# Reshaping a nanobody interface with a DUF3363 protein

The starting design is a nanobody (VHH) modeled against a bacterial DUF3363 domain-containing protein, which it meets with all three CDR loops and part of its framework.

Target sequence: MALRPCNRELAQAAKDIAADTGLAHRPVADGQRVAGIYRRSVMLASGRYTMLDDGMGFSLVPWKPVIEQRLGQQLAATVRGGGVSWEIGRQRGPAVG

Starting nanobody: EVQLVESGGGLVQTGGSLRLSCTASGSISSFFFMGWYRQVPGTQYELVAGIYNNGRTFYEDSVKGRFTISRDNAKNTLYLQMNSLKPEDTGMYYCAGPGFRTLSRSWGQGTQVTVSS

The two are predicted to dock like this:
Amino acid sequence: MALRPCNRELAQAAKDIAADTGLAHRPVADGQRVAGIYRRSVMLASGRYTMLDDGMGFSLVPWKPVIEQRLGQQLAATVRGGGVSWEIGRQRGPAVG
Amino acid sequence: EVQLVESGGGLVQTGGSLRLSCTASGSISSFFFMGWYRQVPGTQYELVAGIYNNGRTFYEDSVKGRFTISRDNAKNTLYLQMNSLKPEDTGMYYCAGPGFRTLSRSWGQGTQVTVSS
Repeated sequence: MALRPCNRELAQAAKDIAADTGLAHRPVADGQRVAGIYRRSVMLASGRYTMLDDGMGFSLVPWKPVIEQRLGQQLAATVRGGGVSWEIGRQRGPAVG
Repeated sequence: EVQLVESGGGLVQTGGSLRLSCTASGSISSFFFMGWYRQVPGTQYELVAGIYNNGRTFYEDSVKGRFTISRDNAKNTLYLQMNSLKPEDTGMYYCAGPGFRTLSRSWGQGTQVTVSS
């Protein structure tokens, strides 16, 4: 089965992050809920992806604007049918001045 | 629910050191991750350093080699040793520790770190 271009980009990004961080890549299955610390994002031709790091490894999850200001925070997401549903906790810390 | 209180901030000259403490009202062993965050007024919070429950640590590039995070589960305390401080390290420092099943609770008041040139 030939790999699709977006799958190759994602696989390569995962490989690069694993090399950079020493963390194992944990692929996300359809319908799977994943949680972790939002460490960074990567921009691929197929879209922007979020690195979630749970201490055991990392997952790459489609990025959405709702998490733009949540870098370094714990997030959870469910990936299904190529889409993503992000779970965002209450605003933490004092309001930005 | 566990409450976190930061302390140890202060005014220090460039090149100086400070040790921040974050004391919890209950066990911190239930947190999968604890982190130190900093904010300069008018900016977003920045994760400066973190430690996972398996002992793995994370440091922002700008503090690597200068800051050391550690935790003492017996004392329910998270530490941040800050060496070779720079004016760019000035900010309000907060600790946070999300639980396994819930996203983070409210943060405390923080502890101010001011590094004079």

Residues are numbered sequentially along each chain, not by an antibody convention. In CDR2, binder Tyr52 lies against target Ile37 and Asp53–Gly55, while binder Arg56 forms a salt bridge with Asp53. The CDR1 residues Phe32 and Phe33 also touch Ile37, and the CDR3 residues Pro98 and Leu103 meet target Gln74. The framework rests on target Gln69, Gly72, Gly93 and Pro94.

Every complex here is a computed model, and every binding outcome a prediction rather than a measurement. Each candidate adds binder mutations to the parent sequence, the best design so far, and is compared with it.

## Candidate 1

Tyr52→Phe + Leu103→Phe is predicted to impair binding severely and is discarded. The first mutation removes a hydroxyl from a residue that hydrogen-bonds to target Asp53; the second enlarges a side chain beside target Gln74 and Leu75. No reliable pose emerges, and neither mutation can be blamed individually.

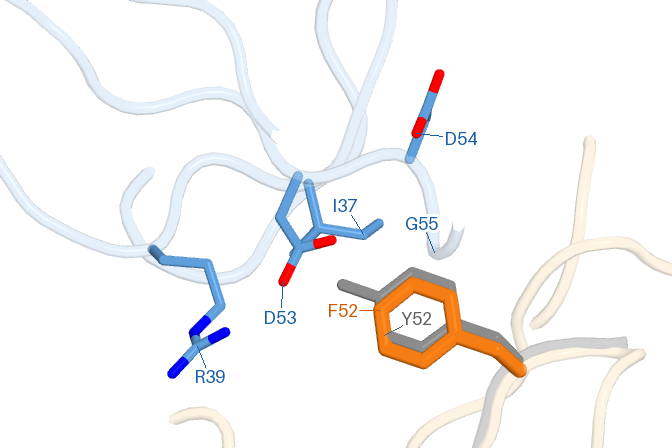
Tyr52→Phe overlaid on the parent pose, with the old side chain gray, the new one orange and target residues, including Ile37 and Asp53, blue. Dashes in these pictures mark polar contacts in a single prediction; only those that persist from model to model count as bonds in the text.

## Candidate 2

Phe32→Lys + Ser104→Tyr is predicted to impair binding greatly, so the parent sequence stands. Lysine puts a charge where a ring touched target Ile37, Asp54 and Gln74, and tyrosine adds bulk where serine only grazed target Arg92. Either could be disruptive, but the model is too uncertain to tell.

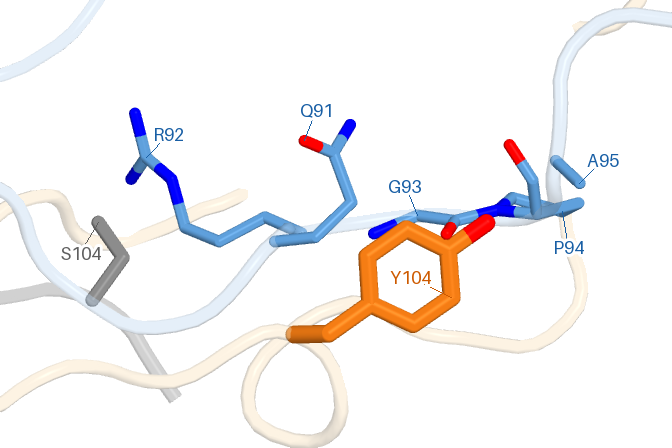
Ser104→Tyr overlaid on the parent pose near target Gln91–Ala95.

## Candidate 3

Tyr52→Phe + Arg105→Asp is predicted to improve binding, and both mutations are carried forward. Binder Phe52 keeps the packing against target Ile37 and Asp53–Gly55 without the hydrogen bonds, suggesting that the ring matters more than the hydroxyl. Binder position 105, in CDR3, has no consistent contact before or after. The pose shifts, bringing binder Leu103 to target Arg70 and taking binder Phe32 off Ile37. These contacts leave the gain unexplained.

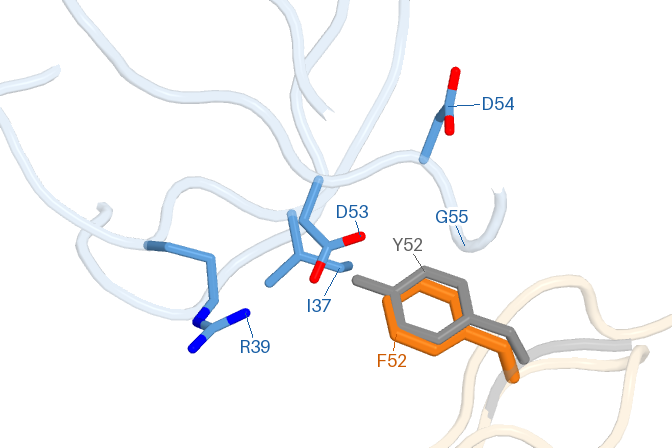
Tyr52→Phe beside target Ile37, Arg39 and Asp53–Gly55.

## Candidate 4

Phe52→Val + Asn54→Gln is rejected, as it is predicted to impair binding sharply. No dependable pose is found. Valine may be too short to replace the ring, and the longer glutamine may disturb the hydrogen bond from binder Asn54 to the backbone of target Gly55.

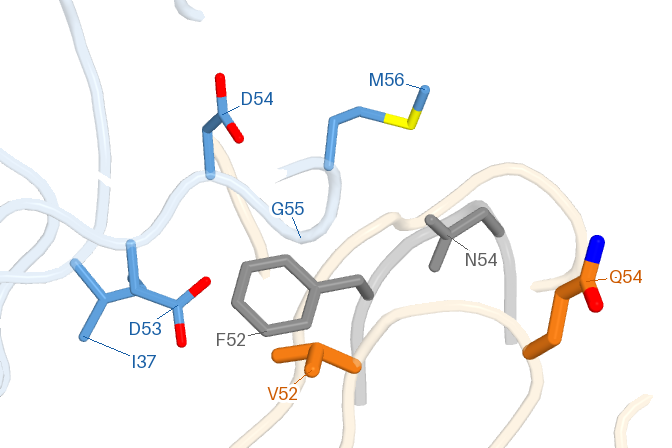
Phe52→Val + Asn54→Gln near target Ile37 and Asp53–Met56.

## Candidate 5

Phe52→Met + Phe58→Tyr is predicted to impair binding severely and is dropped. A flexible chain replaces the flat ring against target Ile37, and the ring against target Arg39 gains a hydroxyl. The binder cannot be placed reliably, and the two effects remain unresolved.

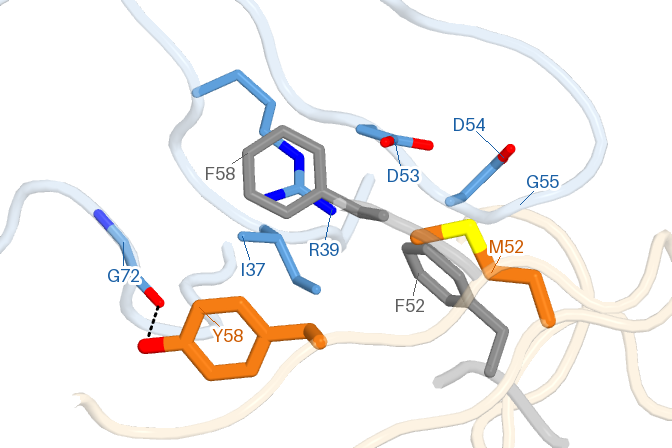
Phe52→Met + Phe58→Tyr with target Ile37, Arg39 and Asp53–Gly55.

## Candidate 6

Pro98→Phe is predicted to improve binding and enters the parent sequence. Proline scarcely reached target Gln74, whereas phenylalanine lies against both Gln73 and Gln74. Although glutamine is polar, its methylene groups and flat amide offer a surface for a ring, which plausibly explains the gain. The pose also shifts: binder Leu103 moves from target Arg70 to Gln74, and framework Tyr45 and Tyr94 regain contact with target Pro94.

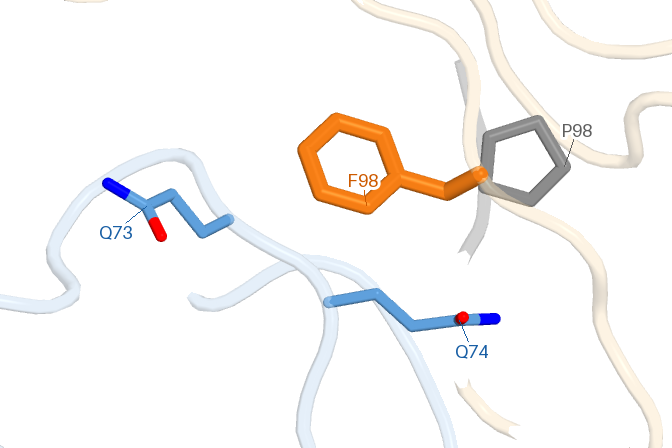
Pro98→Phe beside target Gln73 and Gln74.

## Candidate 7

Arg56→Leu + Leu103→Lys is predicted to impair binding greatly and is not kept. Leucine cannot reproduce arginine's salt bridge to target Asp53 or its hydrogen bond to the Gly55 backbone. Lysine brings a charge into the packing against target Gln74, Ala76 and Glu87. Both costs are plausible, though no trustworthy pose confirms either.

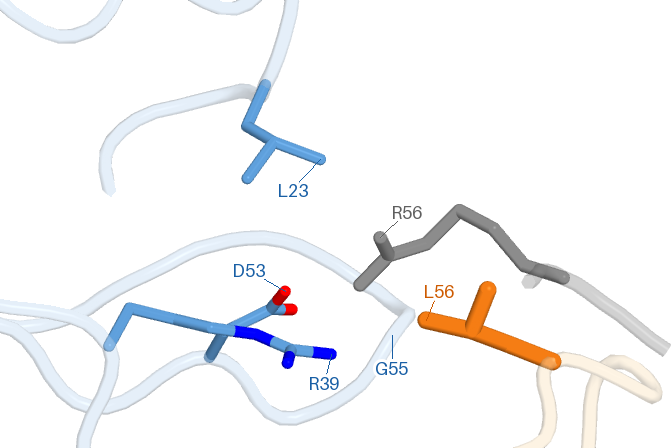
Arg56→Leu among target Leu23, Arg39, Asp53 and Gly55.

## Candidate 8

With Leu103→Phe, predicted binding is essentially unchanged, and leucine stays. The ring keeps the contacts with target Gln74, Ala76 and Glu87 and adds Leu75, while binder Asp105 loses a contact with target Gln91. This tolerance suggests that the result for candidate 1 depended on the combination or its sequence background.

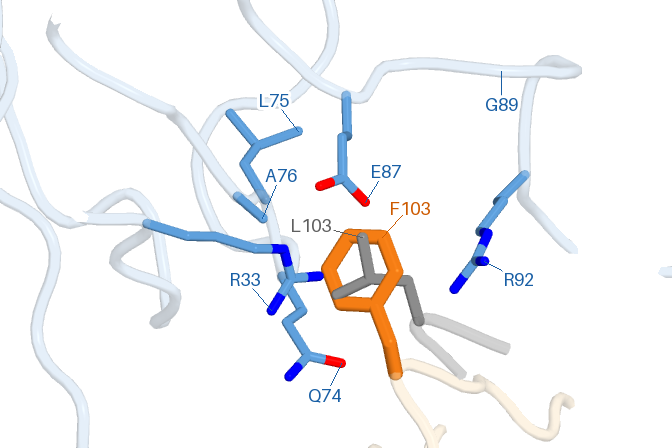
Leu103→Phe with target Gln74–Ala76 and Glu87.

## Candidate 9

Phe98→Trp makes little difference to predicted binding and is not adopted. Tryptophan covers the same target residues, Gln73 and Gln74, so its larger ring system appears to add nothing useful.

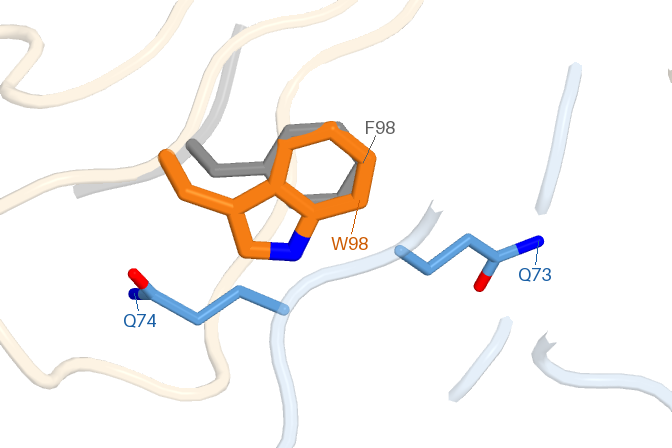
Phe98→Trp beside target Gln73 and Gln74.

## Candidate 10

Phe32→Asn + Gly99→Gln is predicted to improve binding, giving a new parent sequence. Binder position 32 gives up its contact with target Asp54, and position 99 still only brushes target Gln74. The gains lie elsewhere in CDR3: Phe98 reaches target Ile37, while Phe100 meets target Gly36 and hydrogen-bonds through its backbone to target Arg33. Framework Gln44 leaves target Gln69. The pair may let CDR3 settle more closely, but neither mutation can be credited alone.

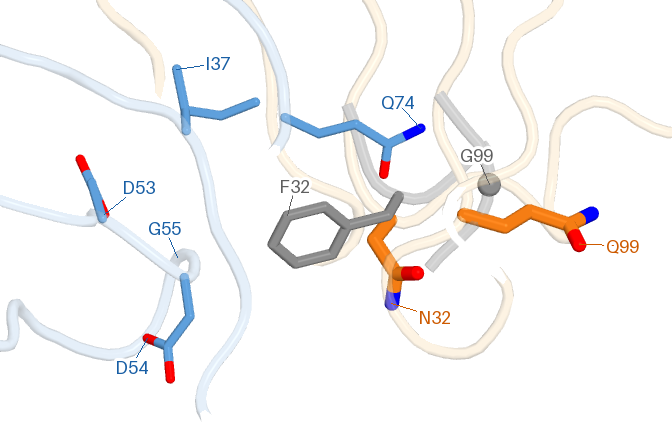
Phe32→Asn + Gly99→Gln near target Ile37, Asp54 and Gln74.

## Candidate 11

Phe100→Ile is predicted to impair binding, so phenylalanine remains. Isoleucine still touches target Ala35–Ile37 but loses Asp54, Gln74 and the backbone hydrogen bond to Arg33. Binder Leu103 also parts from target Ile88. Hydrophobicity without the ring's reach seems insufficient.

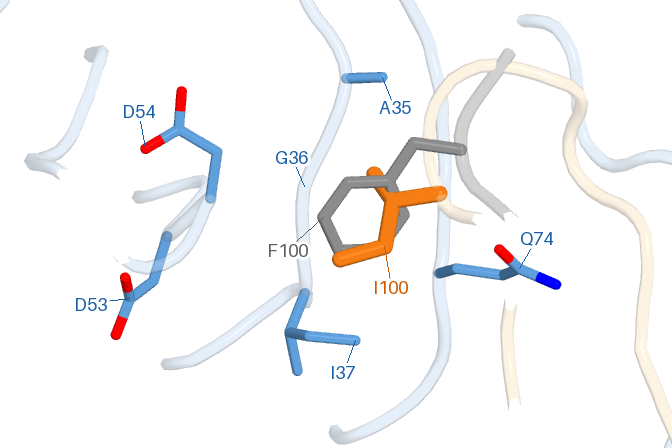
Phe100→Ile with target Ala35–Ile37, Asp54 and Gln74.

## Candidate 12

Phe52→Asn + Asp105→Ile is predicted to impair binding severely and is discarded. A small amide replaces the CDR2 ring, and isoleucine cannot supply the side-chain hydrogen bond that binder Asp105 now makes to target Gln74. No credible pose results, and either loss could contribute.

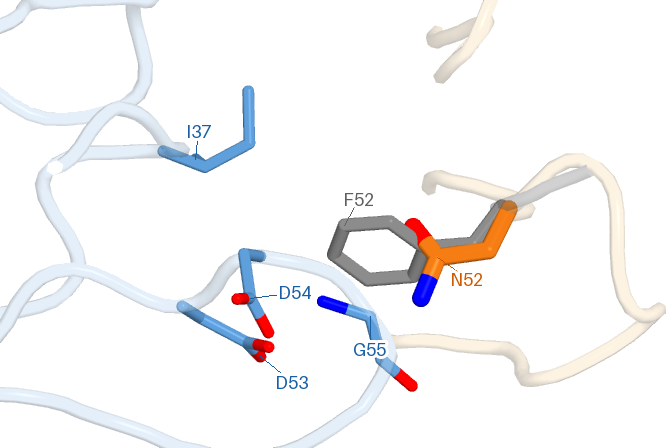
Phe52→Asn overlaid on the parent pose near target Ile37 and Asp53–Gly55.

## Candidate 13

On its own, Phe52→Asn is predicted to impair binding greatly and is also rejected. Asparagine touches target Gly55 and hydrogen-bonds to its backbone but abandons Ile37, Asp53 and Asp54. CDR3 also loses contacts with target Gln73 and Arg33. One new hydrogen bond apparently cannot replace the ring's broad packing, and this mutation could alone account for candidate 12.

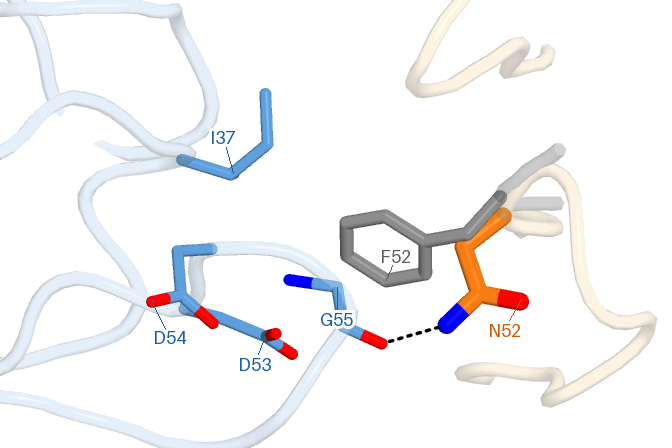
Phe52→Asn beside target Ile37 and Asp53–Gly55.

## Candidate 14

Phe33→Tyr is predicted to impair binding and is set aside. The CDR1 ring still meets target Ile37, but binder Phe98 loses target Ile37 and Gln73. The added hydroxyl may therefore act indirectly, by unsettling CDR3.

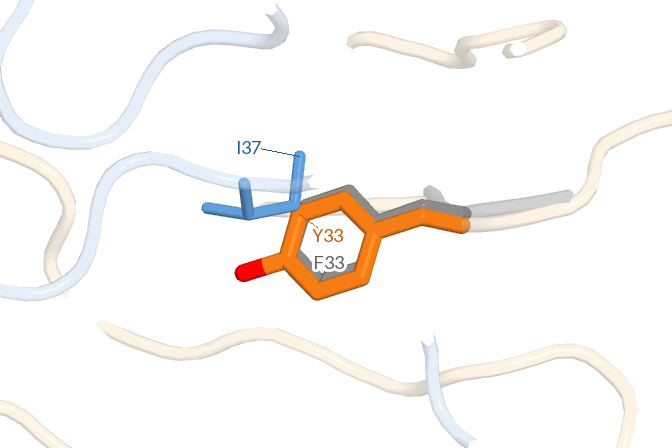
Phe33→Tyr beside target Ile37.

## Candidate 15

Phe52→Arg + Phe98→Tyr is predicted to impair binding sharply, and neither mutation is kept. Arginine might seem suited to target Asp53 and Asp54, but it sacrifices the ring that lay against them. Tyrosine preserves a ring at the position facing target Ile37, Gln73 and Gln74. The pose is too uncertain to establish a cause.

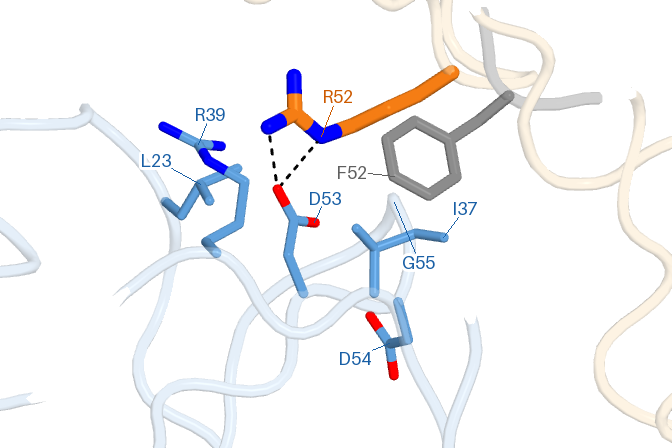
Phe52→Arg near target Ile37, Arg39 and Asp53–Gly55.

## Candidate 16

Asn54→Thr leaves predicted binding about the same, and the parent sequence is retained. Both side chains hydrogen-bond to the backbone of target Gly55, suggesting that either small polar residue serves.

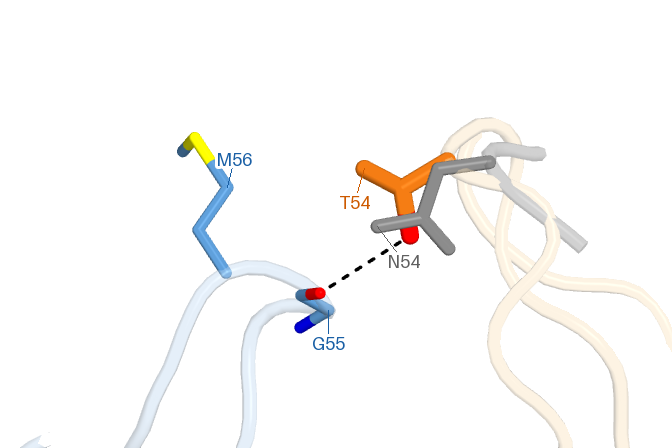
Asn54→Thr beside target Gly55 and Met56.

## Candidate 17

Phe33→Ile + Phe100→Thr is predicted to impair binding and is dropped. Isoleucine maintains contact with target Ile37. Threonine trades broad packing and the backbone bond to target Arg33 for hydrogen bonds to target Gln74. Binder Phe52 and Phe98 both lose Ile37, although binder Phe58 gains it. The new polar contacts seem not to repay the lost packing.

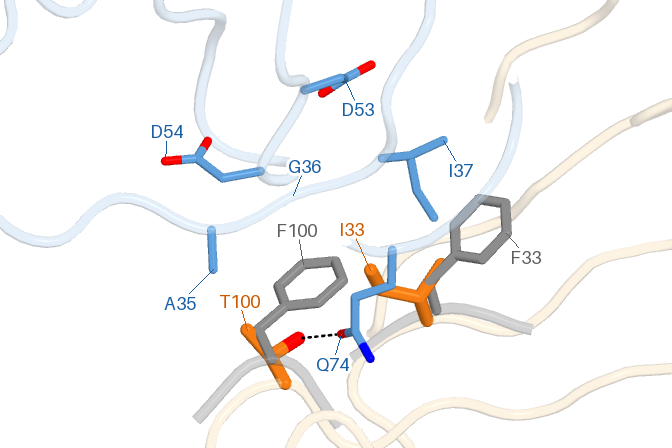
Phe33→Ile + Phe100→Thr with target Ala35–Ile37 and Gln74.

## Candidate 18

After Phe98→Tyr + Ser104→Gly, predicted binding is much the same, so the pair is not adopted. Tyrosine retains the contacts with target Ile37, Gln73 and Gln74. Binder position 104 bonds to Gln74 through its backbone, which glycine preserves. This points to Phe52→Arg as the likelier problem in candidate 15.

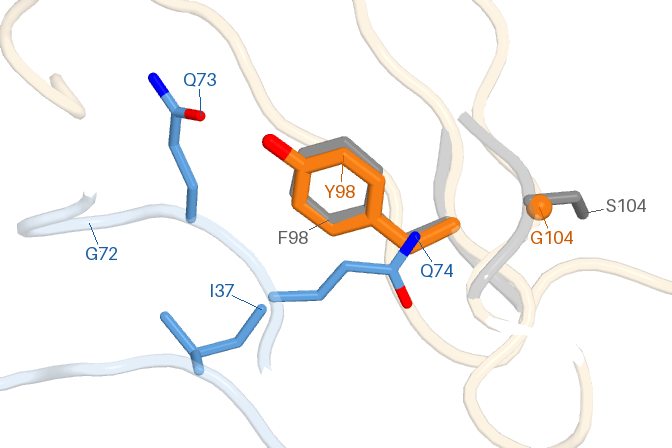
Phe98→Tyr + Ser104→Gly near target Ile37 and Gly72–Gln74.

## The final design and what the target favors

The best design is candidate 10, carrying Phe32→Asn + Tyr52→Phe + Pro98→Phe + Gly99→Gln + Arg105→Asp. Together these are predicted to improve binding greatly over the start, with a confidently modeled interface.

Final nanobody: EVQLVESGGGLVQTGGSLRLSCTASGSISSFNFMGWYRQVPGTQYELVAGIFNNGRTFYEDSVKGRFTISRDNAKNTLYLQMNSLKPEDTGMYYCAGFQFRTLSDSWGQGTQVTVSS

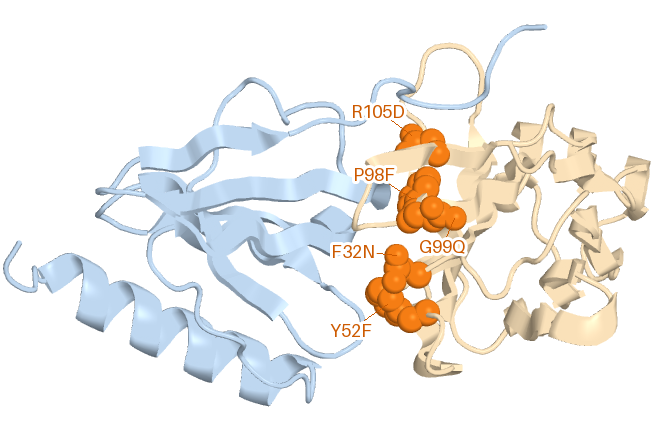
The final complex, with the target pale blue, the binder pale orange and side chains that differ from the start as orange spheres.

The predictions favor aromatic rings around target Ile37, supplied by binder positions 33, 52, 98 and 100. Phenylalanine suits all four, and position 98 also accepts tyrosine or tryptophan. Target Gln74 is a second anchor, hydrogen-bonded by the binder backbone at 103 and 104 and by the Asp105 side chain. Binder position 103 accommodates hydrophobic leucine or phenylalanine.

In CDR2, the models support a small polar residue at 54 and retaining Arg56 opposite target Asp53, although arginine's contribution is never isolated. Framework contacts with target Gly72, Gly93 and Pro94 complete the interface.

Above all, the predictions argue against removing the binder's ring at 52. They also disfavor smaller, nonaromatic residues at 100, tyrosine at 33, and leucine at 56 combined with lysine at 103. On this surface, exchanging broad aromatic packing for an extra hydrogen bond is predicted to be a poor trade.